Antibody Fv designs against a bacterial dihydroorotate dehydrogenase

The binder covers a patch of bacterial dihydroorotate dehydrogenase where helices, strands and loops meet, presenting acidic, basic and aromatic side chains. All structures and binding outcomes here are computed, and none is measured.

Target: MTDERTKMNATIYKIVPALLWQEARRAGQFAGAPIDLADGFIHFSTHDQVAETAARHFEGQTDLLLVAVDADALGDKLVYEPSRGGALFPHLYAPLTLDAVRWEKPLPLGADGKHIFPELAP

Starting Fv: VH: EVQLVQSGAEVKKPGESLKISCKASGYSFTSYLIGWVRQMPGKGLEWMGIIYPRLSVIRYSPSFQGQVTISADKSISTAYLQWSSLKASDTAMYYCARIEHEDKEYDYWGQGTLVTVSS VL: DIQMTQSPSSLSASVGDRVTITCQASQDISKFLNWYQQKPGKAPKLLIYDASKLQTGVPSRFSGSGSGTDFTLTISSLQPEDIATYYCQQSVGLYDATFGQGTKVEIK

A model of the two together, with the target as the first chain:
Amino acid sequence: MTDERTKMNATIYKIVPALLWQEARRAGQFAGAPIDLADGFIHFSTHDQVAETAARHFEGQTDLLLVAVDADALGDKLVYEPSRGGALFPHLYAPLTLDAVRWEKPLPLGADGKHIFPELAP
Amino acid sequence: EVQLVQSGAEVKKPGESLKISCKASGYSFTSYLIGWVRQMPGKGLEWMGIIYPRLSVIRYSPSFQGQVTISADKSISTAYLQWSSLKASDTAMYYCARIEHEDKEYDYWGQGTLVTVSS
Amino acid sequence: DIQMTQSPSSLSASVGDRVTITCQASQDISKFLNWYQQKPGKAPKLLIYDASKLQTGVPSRFSGSGSGTDFTLTISSLQPEDIATYYCQQSVGLYDATFGQGTKVEIK
């Protein structure tokens, strides 16, 4: 069978408003941001995609968290799907259970208006 | 190399059924969405609905909900648009187009299927 | 639903003229707007994505700008092959795409 590599990275990342993430922690799972709910899956980024995600979708926003997620813990509902140019993006077709979260860290704006990322794992 | 090839023009009478097709090639059919777009004579583009073949998820524009059926056959990489009972007002050009999940642009379009409904 | 309103509905211009087409969204859509060209008798073709980025193979005389609610497609020097109808389309969500009503461009 033509192999689809549904789990290419050990860690994947979600940028999320801190208040929305607090709601997820109270609920015991993250069901998705408004765009995730509208699209029917939770959008994630790999380590080499997440800076562009921040620039494209979160420009100028404050009070964000970067949530690192164990891709292997998500099972077969995590699917890598192509975008423009063929790059594969991780999409989760289920709620994110909190036991898959490796860490959550602030994602602040720097003086140049770009977000400041912590060390990212591939 | 990506191609969407639609079935040929149709001339039908009111009340008849019709199923038109959109065959995809040059990419993984189940990895992208297919949208259907209507263009009435001399009018603009109206999205009708979208199917994601991997999950068989179908969403219709409110204007077309209950008016048409969208489906796909993954084994032959083909999407379908279907009417159970055509009306004269269904006379239009119908396009299929590929949509990708992140940027959501309609990047490749079929050549169109002209459907003419007249007595 | 996000409504997209284009103006003008049609225009005539001479070869070499600068042509400007506008598109207004009913709510803030950031830069998530695409432009399509439909030549007579042909399927639509993607010209511009993300408001301002040129699709491969599109001549550099085409450009897009704007964000939020107001967007512009510009043809810097109109050519005879640019006779077409141009459509904007918001791309915020997968399942709620909407097109503007179109702008027909003719050569006078």

Numbering is sequential along each chain. Binder residues are marked VH or VL, and unmarked residues are the target's. Each design is built from and compared with the current lead, initially the starting Fv.

What does VH E105→D do in CDR-H3?

Prediction: Computed binding goes up, and this becomes the current lead. Both acids form a salt bridge with R84, in a target loop. The shorter aspartate may hold the charge with less flexibility, though the contacts alone do not explain the gain.

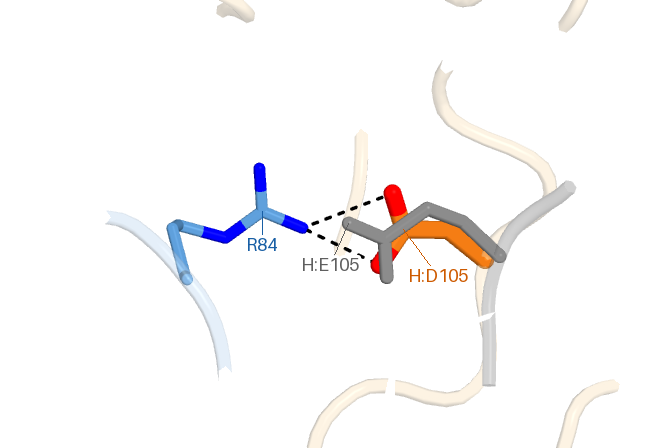
VH E105→D beside R84, with the old side chain gray, the new one orange and target residues blue. These views use one predicted model apiece and draw its polar contacts as dashes; the description keeps to bonds found in a majority of the models.

How does VH E100→Q + VH H101→T, also in CDR-H3, fare?

Prediction: Predicted affinity is higher, and both substitutions are carried forward. Glutamine gives up glutamate's S83 contacts and R84 salt bridge, instead lying against R84 and hydrogen-bonding to its backbone. Threonine keeps histidine's contacts with F41 and E81 but loses H91 and the P82 backbone. VH D103 gains a hydrogen bond to the R84 backbone and VL D50 a salt bridge with R84, so the pair may let neighboring acids settle better.

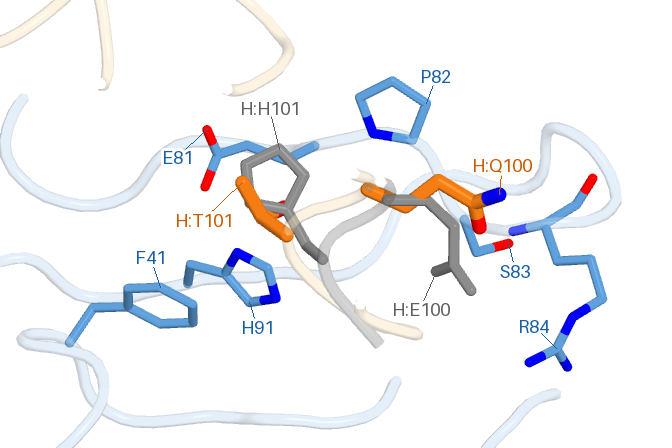
VH E100→Q + VH H101→T with F41, E81, P82, S83, R84 and H91.

What follows from VH R54→K + VH D103→G, in CDR-H2 and CDR-H3?

Prediction: Predicted binding is much weaker. Lysine trades arginine's contact with V79 for a salt bridge with E81. Glycine, lacking a side chain, forfeits aspartate's salt bridges with R56 and R84 and only grazes the target. Losing the acid between these arginines is the likelier cause.

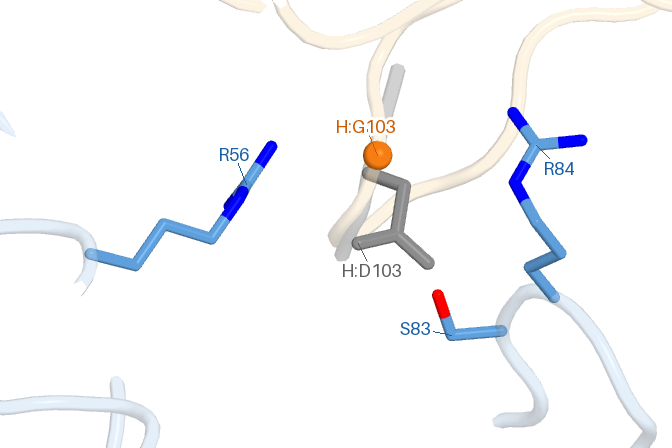
VH D103→G with R56, S83 and R84.

What about VL Y49→R + VL G93→F, in the framework and CDR-L3?

Prediction: Computed binding goes down sharply. Phenylalanine rests on I35, which glycine hardly reaches. However, the tyrosine that lies against R84 becomes an arginine that scarcely meets it, and VH D105 loses its R84 salt bridge. Added positive charge may disturb this basic region.

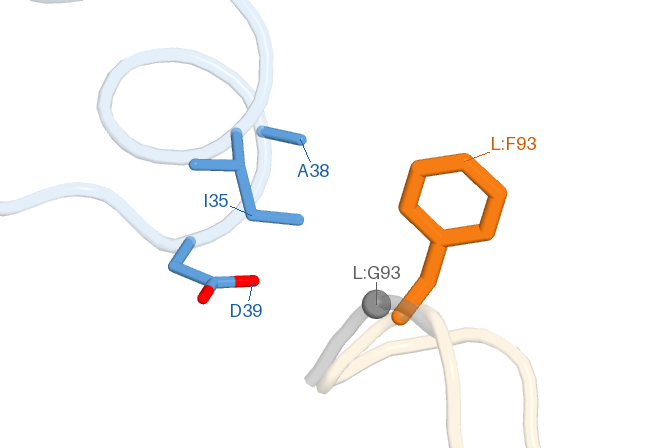
VL G93→F with I35, A38 and D39.

How does VH E102→F, in the middle of CDR-H3, affect binding?

Prediction: Predicted affinity is far lower, and no reliable complex emerges. Glutamate hydrogen-bonds to H43 and H91 while fitting against S83 and F89. A phenyl ring cannot make those bonds and is probably too bulky for this polar site.

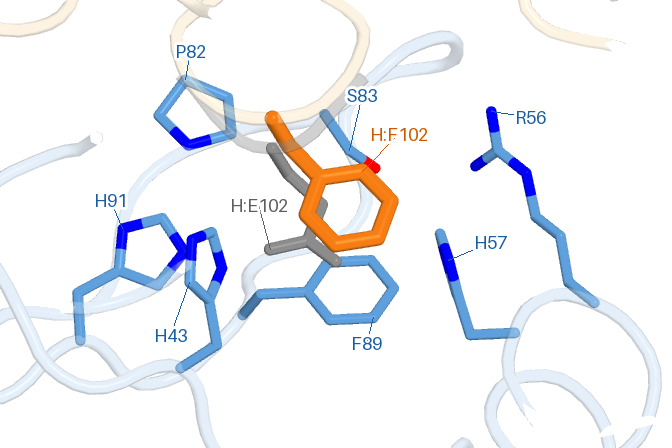
VH E102→F with H43, S83, F89, H91 and nearby target residues.

What happens when VH T101→H + VH D105→E restores two starting residues?

Prediction: Predicted binding is weaker. Histidine adds contact with H91 and a hydrogen bond to E81, and glutamate still pairs with R84. Elsewhere, VH Y52 leaves the target's Y93 and VL D50 loses its R84 salt bridge. The result agrees with the earlier preference for aspartate at VH 105, leaving the role of VH 101 unresolved.

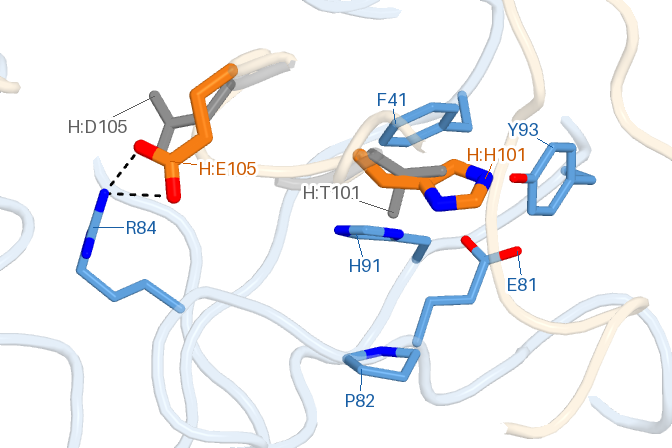
VH T101→H + VH D105→E with F41, E81, R84, H91 and nearby target residues.

What is the effect of VL Y95→W in CDR-L3?

Prediction: Computed binding is essentially unchanged, so the current lead stays. Either ring lies against D39. Tryptophan adds a hydrogen bond to its backbone, while VH R54 loses contact with V79. The position appears to accept either aromatic.

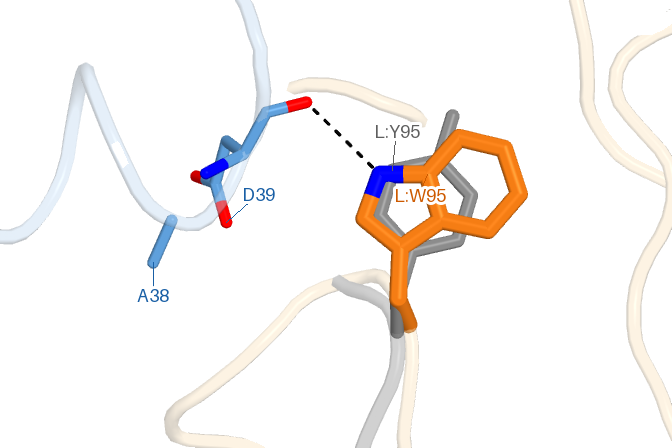
VL Y95→W with A38 and D39.

How does VL F32→Q + VL L94→K, in CDR-L1 and CDR-L3, compare?

Prediction: Predicted affinity is much lower, with no dependable binding orientation. In the current lead, phenylalanine covers R56 and H57, and leucine touches D39 while its backbone hydrogen-bonds to that residue. Flexible polar replacements may remove this support, but their separate effects are unknown.

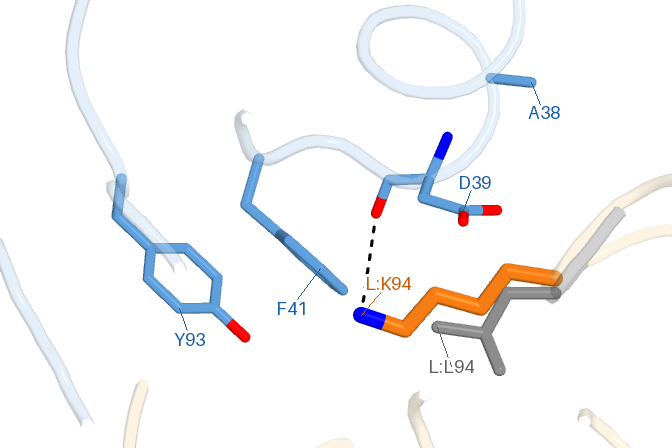
VL L94→K with A38, D39, F41 and Y93 of the target.

What comes of VH Y52→R + VH D105→L, in CDR-H2 and CDR-H3?

Prediction: Computed binding drops steeply. Arginine loses tyrosine's hydrogen bond to E81, instead touching F41 and bonding to the target's Y93 and the D39 backbone. Leucine touches R84 but cannot pair with its charge as aspartate does. That lost salt bridge is a plausible cause, though either substitution could contribute.

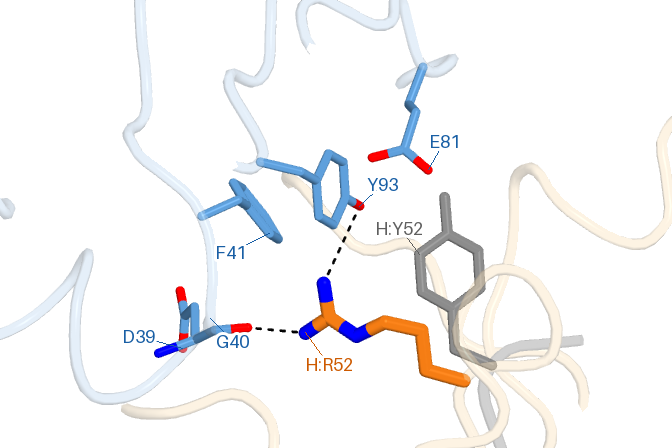
VH Y52→R with D39, G40, F41, E81 and Y93 of the target.

Where does VH D103→E + VL F32→Q leave binding?

Prediction: Predicted binding is far weaker. Glutamate keeps the hydrogen bond to the R84 backbone but loses aspartate's salt bridges with R56 and R84, suggesting that reach matters as well as charge. Glutamine only brushes H57, whereas phenylalanine covers both it and R56. Both substitutions thus withdraw support from R56.

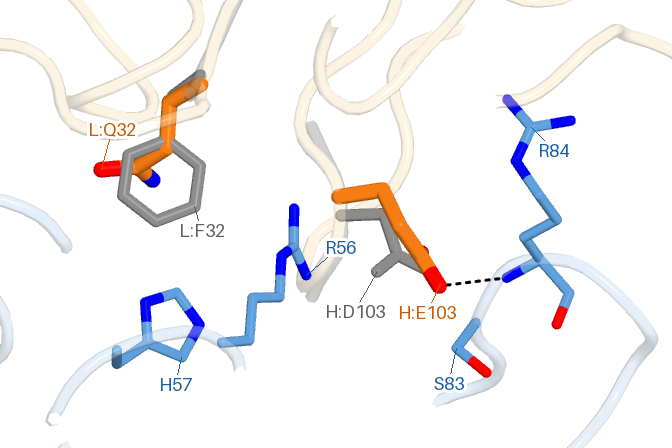
VH D103→E + VL F32→Q with R56, H57, S83 and R84.

What does VH K104→R + VL D50→E do, in CDR-H3 and CDR-L2?

Prediction: Predicted affinity is much lower. Arginine keeps lysine's salt bridge with D39 and adds contact with I35. Glutamate pairs only with R56, where aspartate also engages R84. VL F32 slips off R56, and positively charged VL K53 comes close to it. Despite preserving charge, the larger side chains seem to upset the fit.

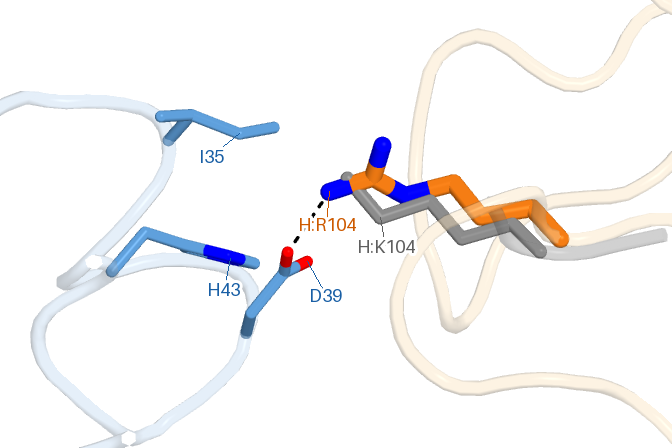
VH K104→R with I35, D39 and H43.

How does CDR-H3 respond to VH Q100→D + VH K104→Y?

Prediction: Computed binding goes down heavily, and the binder cannot be placed with confidence. Aspartate may be too short to reproduce glutamine's contacts with R84, and tyrosine lacks the charge for lysine's salt bridge with D39. Either could be responsible.

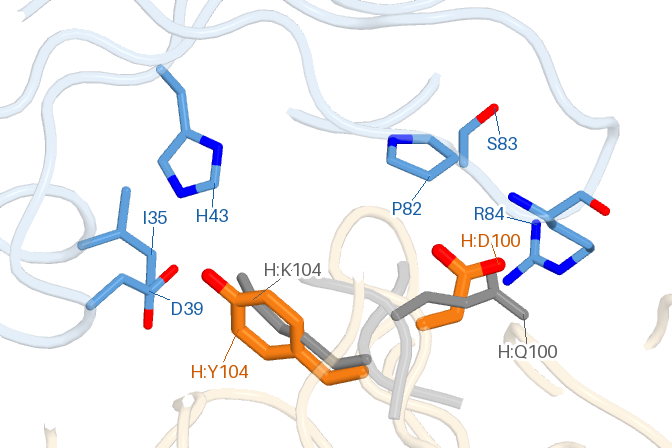
VH Q100→D + VH K104→Y, overlaid on the current lead's pose, with I35, D39, H43, P82, S83 and R84.

What results from VH Y32→Q + VH E102→P, in CDR-H1 and CDR-H3?

Prediction: Predicted binding is much weaker, without a trustworthy model of the complex. Glutamine removes the ring resting on P82. Proline cannot make glutamate's hydrogen bonds to H43 and H91 and may distort the loop. Given the phenylalanine result at VH 102, losing this glutamate could be enough.

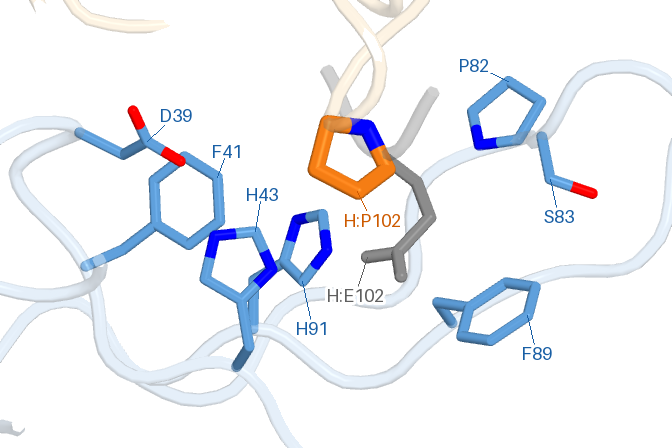
VH E102→P, overlaid on the current lead's pose, with H43, S83, F89, H91 and nearby target residues.

What about VH Y52→N + VL G93→Y, in CDR-H2 and CDR-L3?

Prediction: Predicted affinity is higher, making this the current lead. Asparagine gives up tyrosine's hydrogen bond to E81 and makes only glancing contact with the target's Y93. The new VL tyrosine settles on I35 and A38, a nonpolar helix surface that glycine leaves largely uncovered. This may drive the gain, but neither substitution is tested alone, and phenylalanine at VL 93 does not rescue the design carrying VL Y49→R.

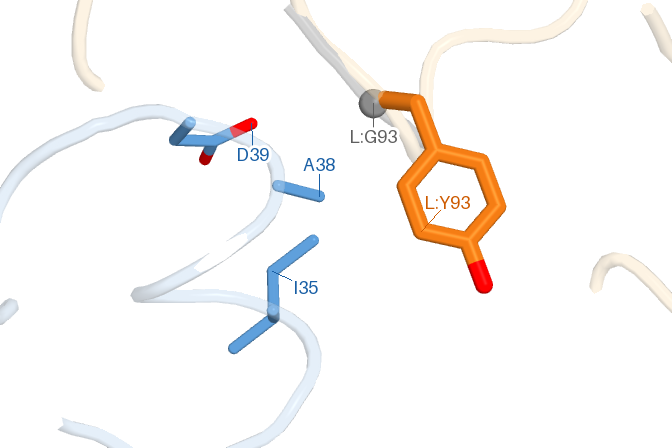
VL G93→Y with I35, A38 and D39.

How does VH N52→L + VH K104→Y fare?

Prediction: Computed binding falls a long way. Leucine makes fuller contact than asparagine with the target's Y93. Tyrosine touches and hydrogen-bonds to D39, but lysine's salt bridge is gone, and VH T101 loses hold of E81. Both designs carrying VH K104→Y fare poorly, which suggests that a neutral hydrogen bond does not replace the charge pair.

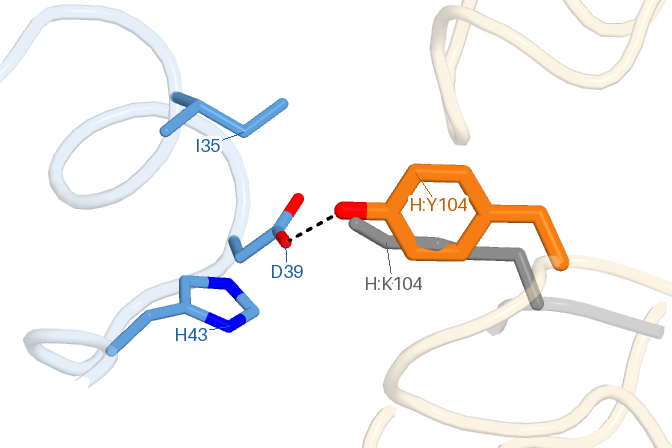
VH K104→Y with I35, D39 and H43.

The best design overall carries VH Y52→N + VH E100→Q + VH H101→T + VH E105→D + VL G93→Y. Its predicted binding is far stronger than that of the starting Fv, and its interface is modelled with confidence.

Final Fv: VH: EVQLVQSGAEVKKPGESLKISCKASGYSFTSYLIGWVRQMPGKGLEWMGIINPRLSVIRYSPSFQGQVTISADKSISTAYLQWSSLKASDTAMYYCARIQTEDKDYDYWGQGTLVTVSS VL: DIQMTQSPSSLSASVGDRVTITCQASQDISKFLNWYQQKPGKAPKLLIYDASKLQTGVPSRFSGSGSGTDFTLTISSLQPEDIATYYCQQSVYLYDATFGQGTKVEIK

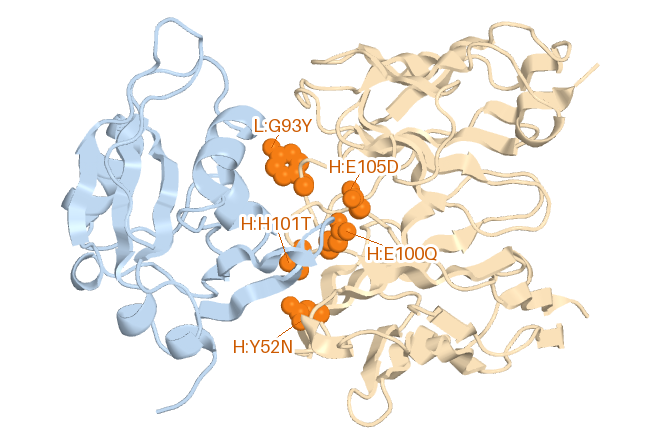
The whole final complex, with the target pale blue, the binder pale orange and side chains that differ from the start as orange spheres.

The predictions favor an interface built around CDR-H3. VH E102 supplies hydrogen bonds to H43 and H91, and VH K104 a positive charge for D39. Short acids at VH 103, VH 105 and VL 50 suit the basic region of R56 and R84. Glutamine at VH 100 and threonine at VH 101 are favored as a pair.

Around this core, the favored design places aromatic rings at VL 32 against R56 and H57, VL 49 against R84, VH 32 against P82 and VL 93 against I35 and A38, the last alongside asparagine at VH 52. VL 95 takes tyrosine or tryptophan. The predictions argue against phenylalanine or proline at VH 102. With less certainty, since most evidence comes from paired substitutions, they also discourage removing or lengthening the charged side chains facing D39, R56 and R84, replacing the ring at VL 32, or adding positive charge beside R84.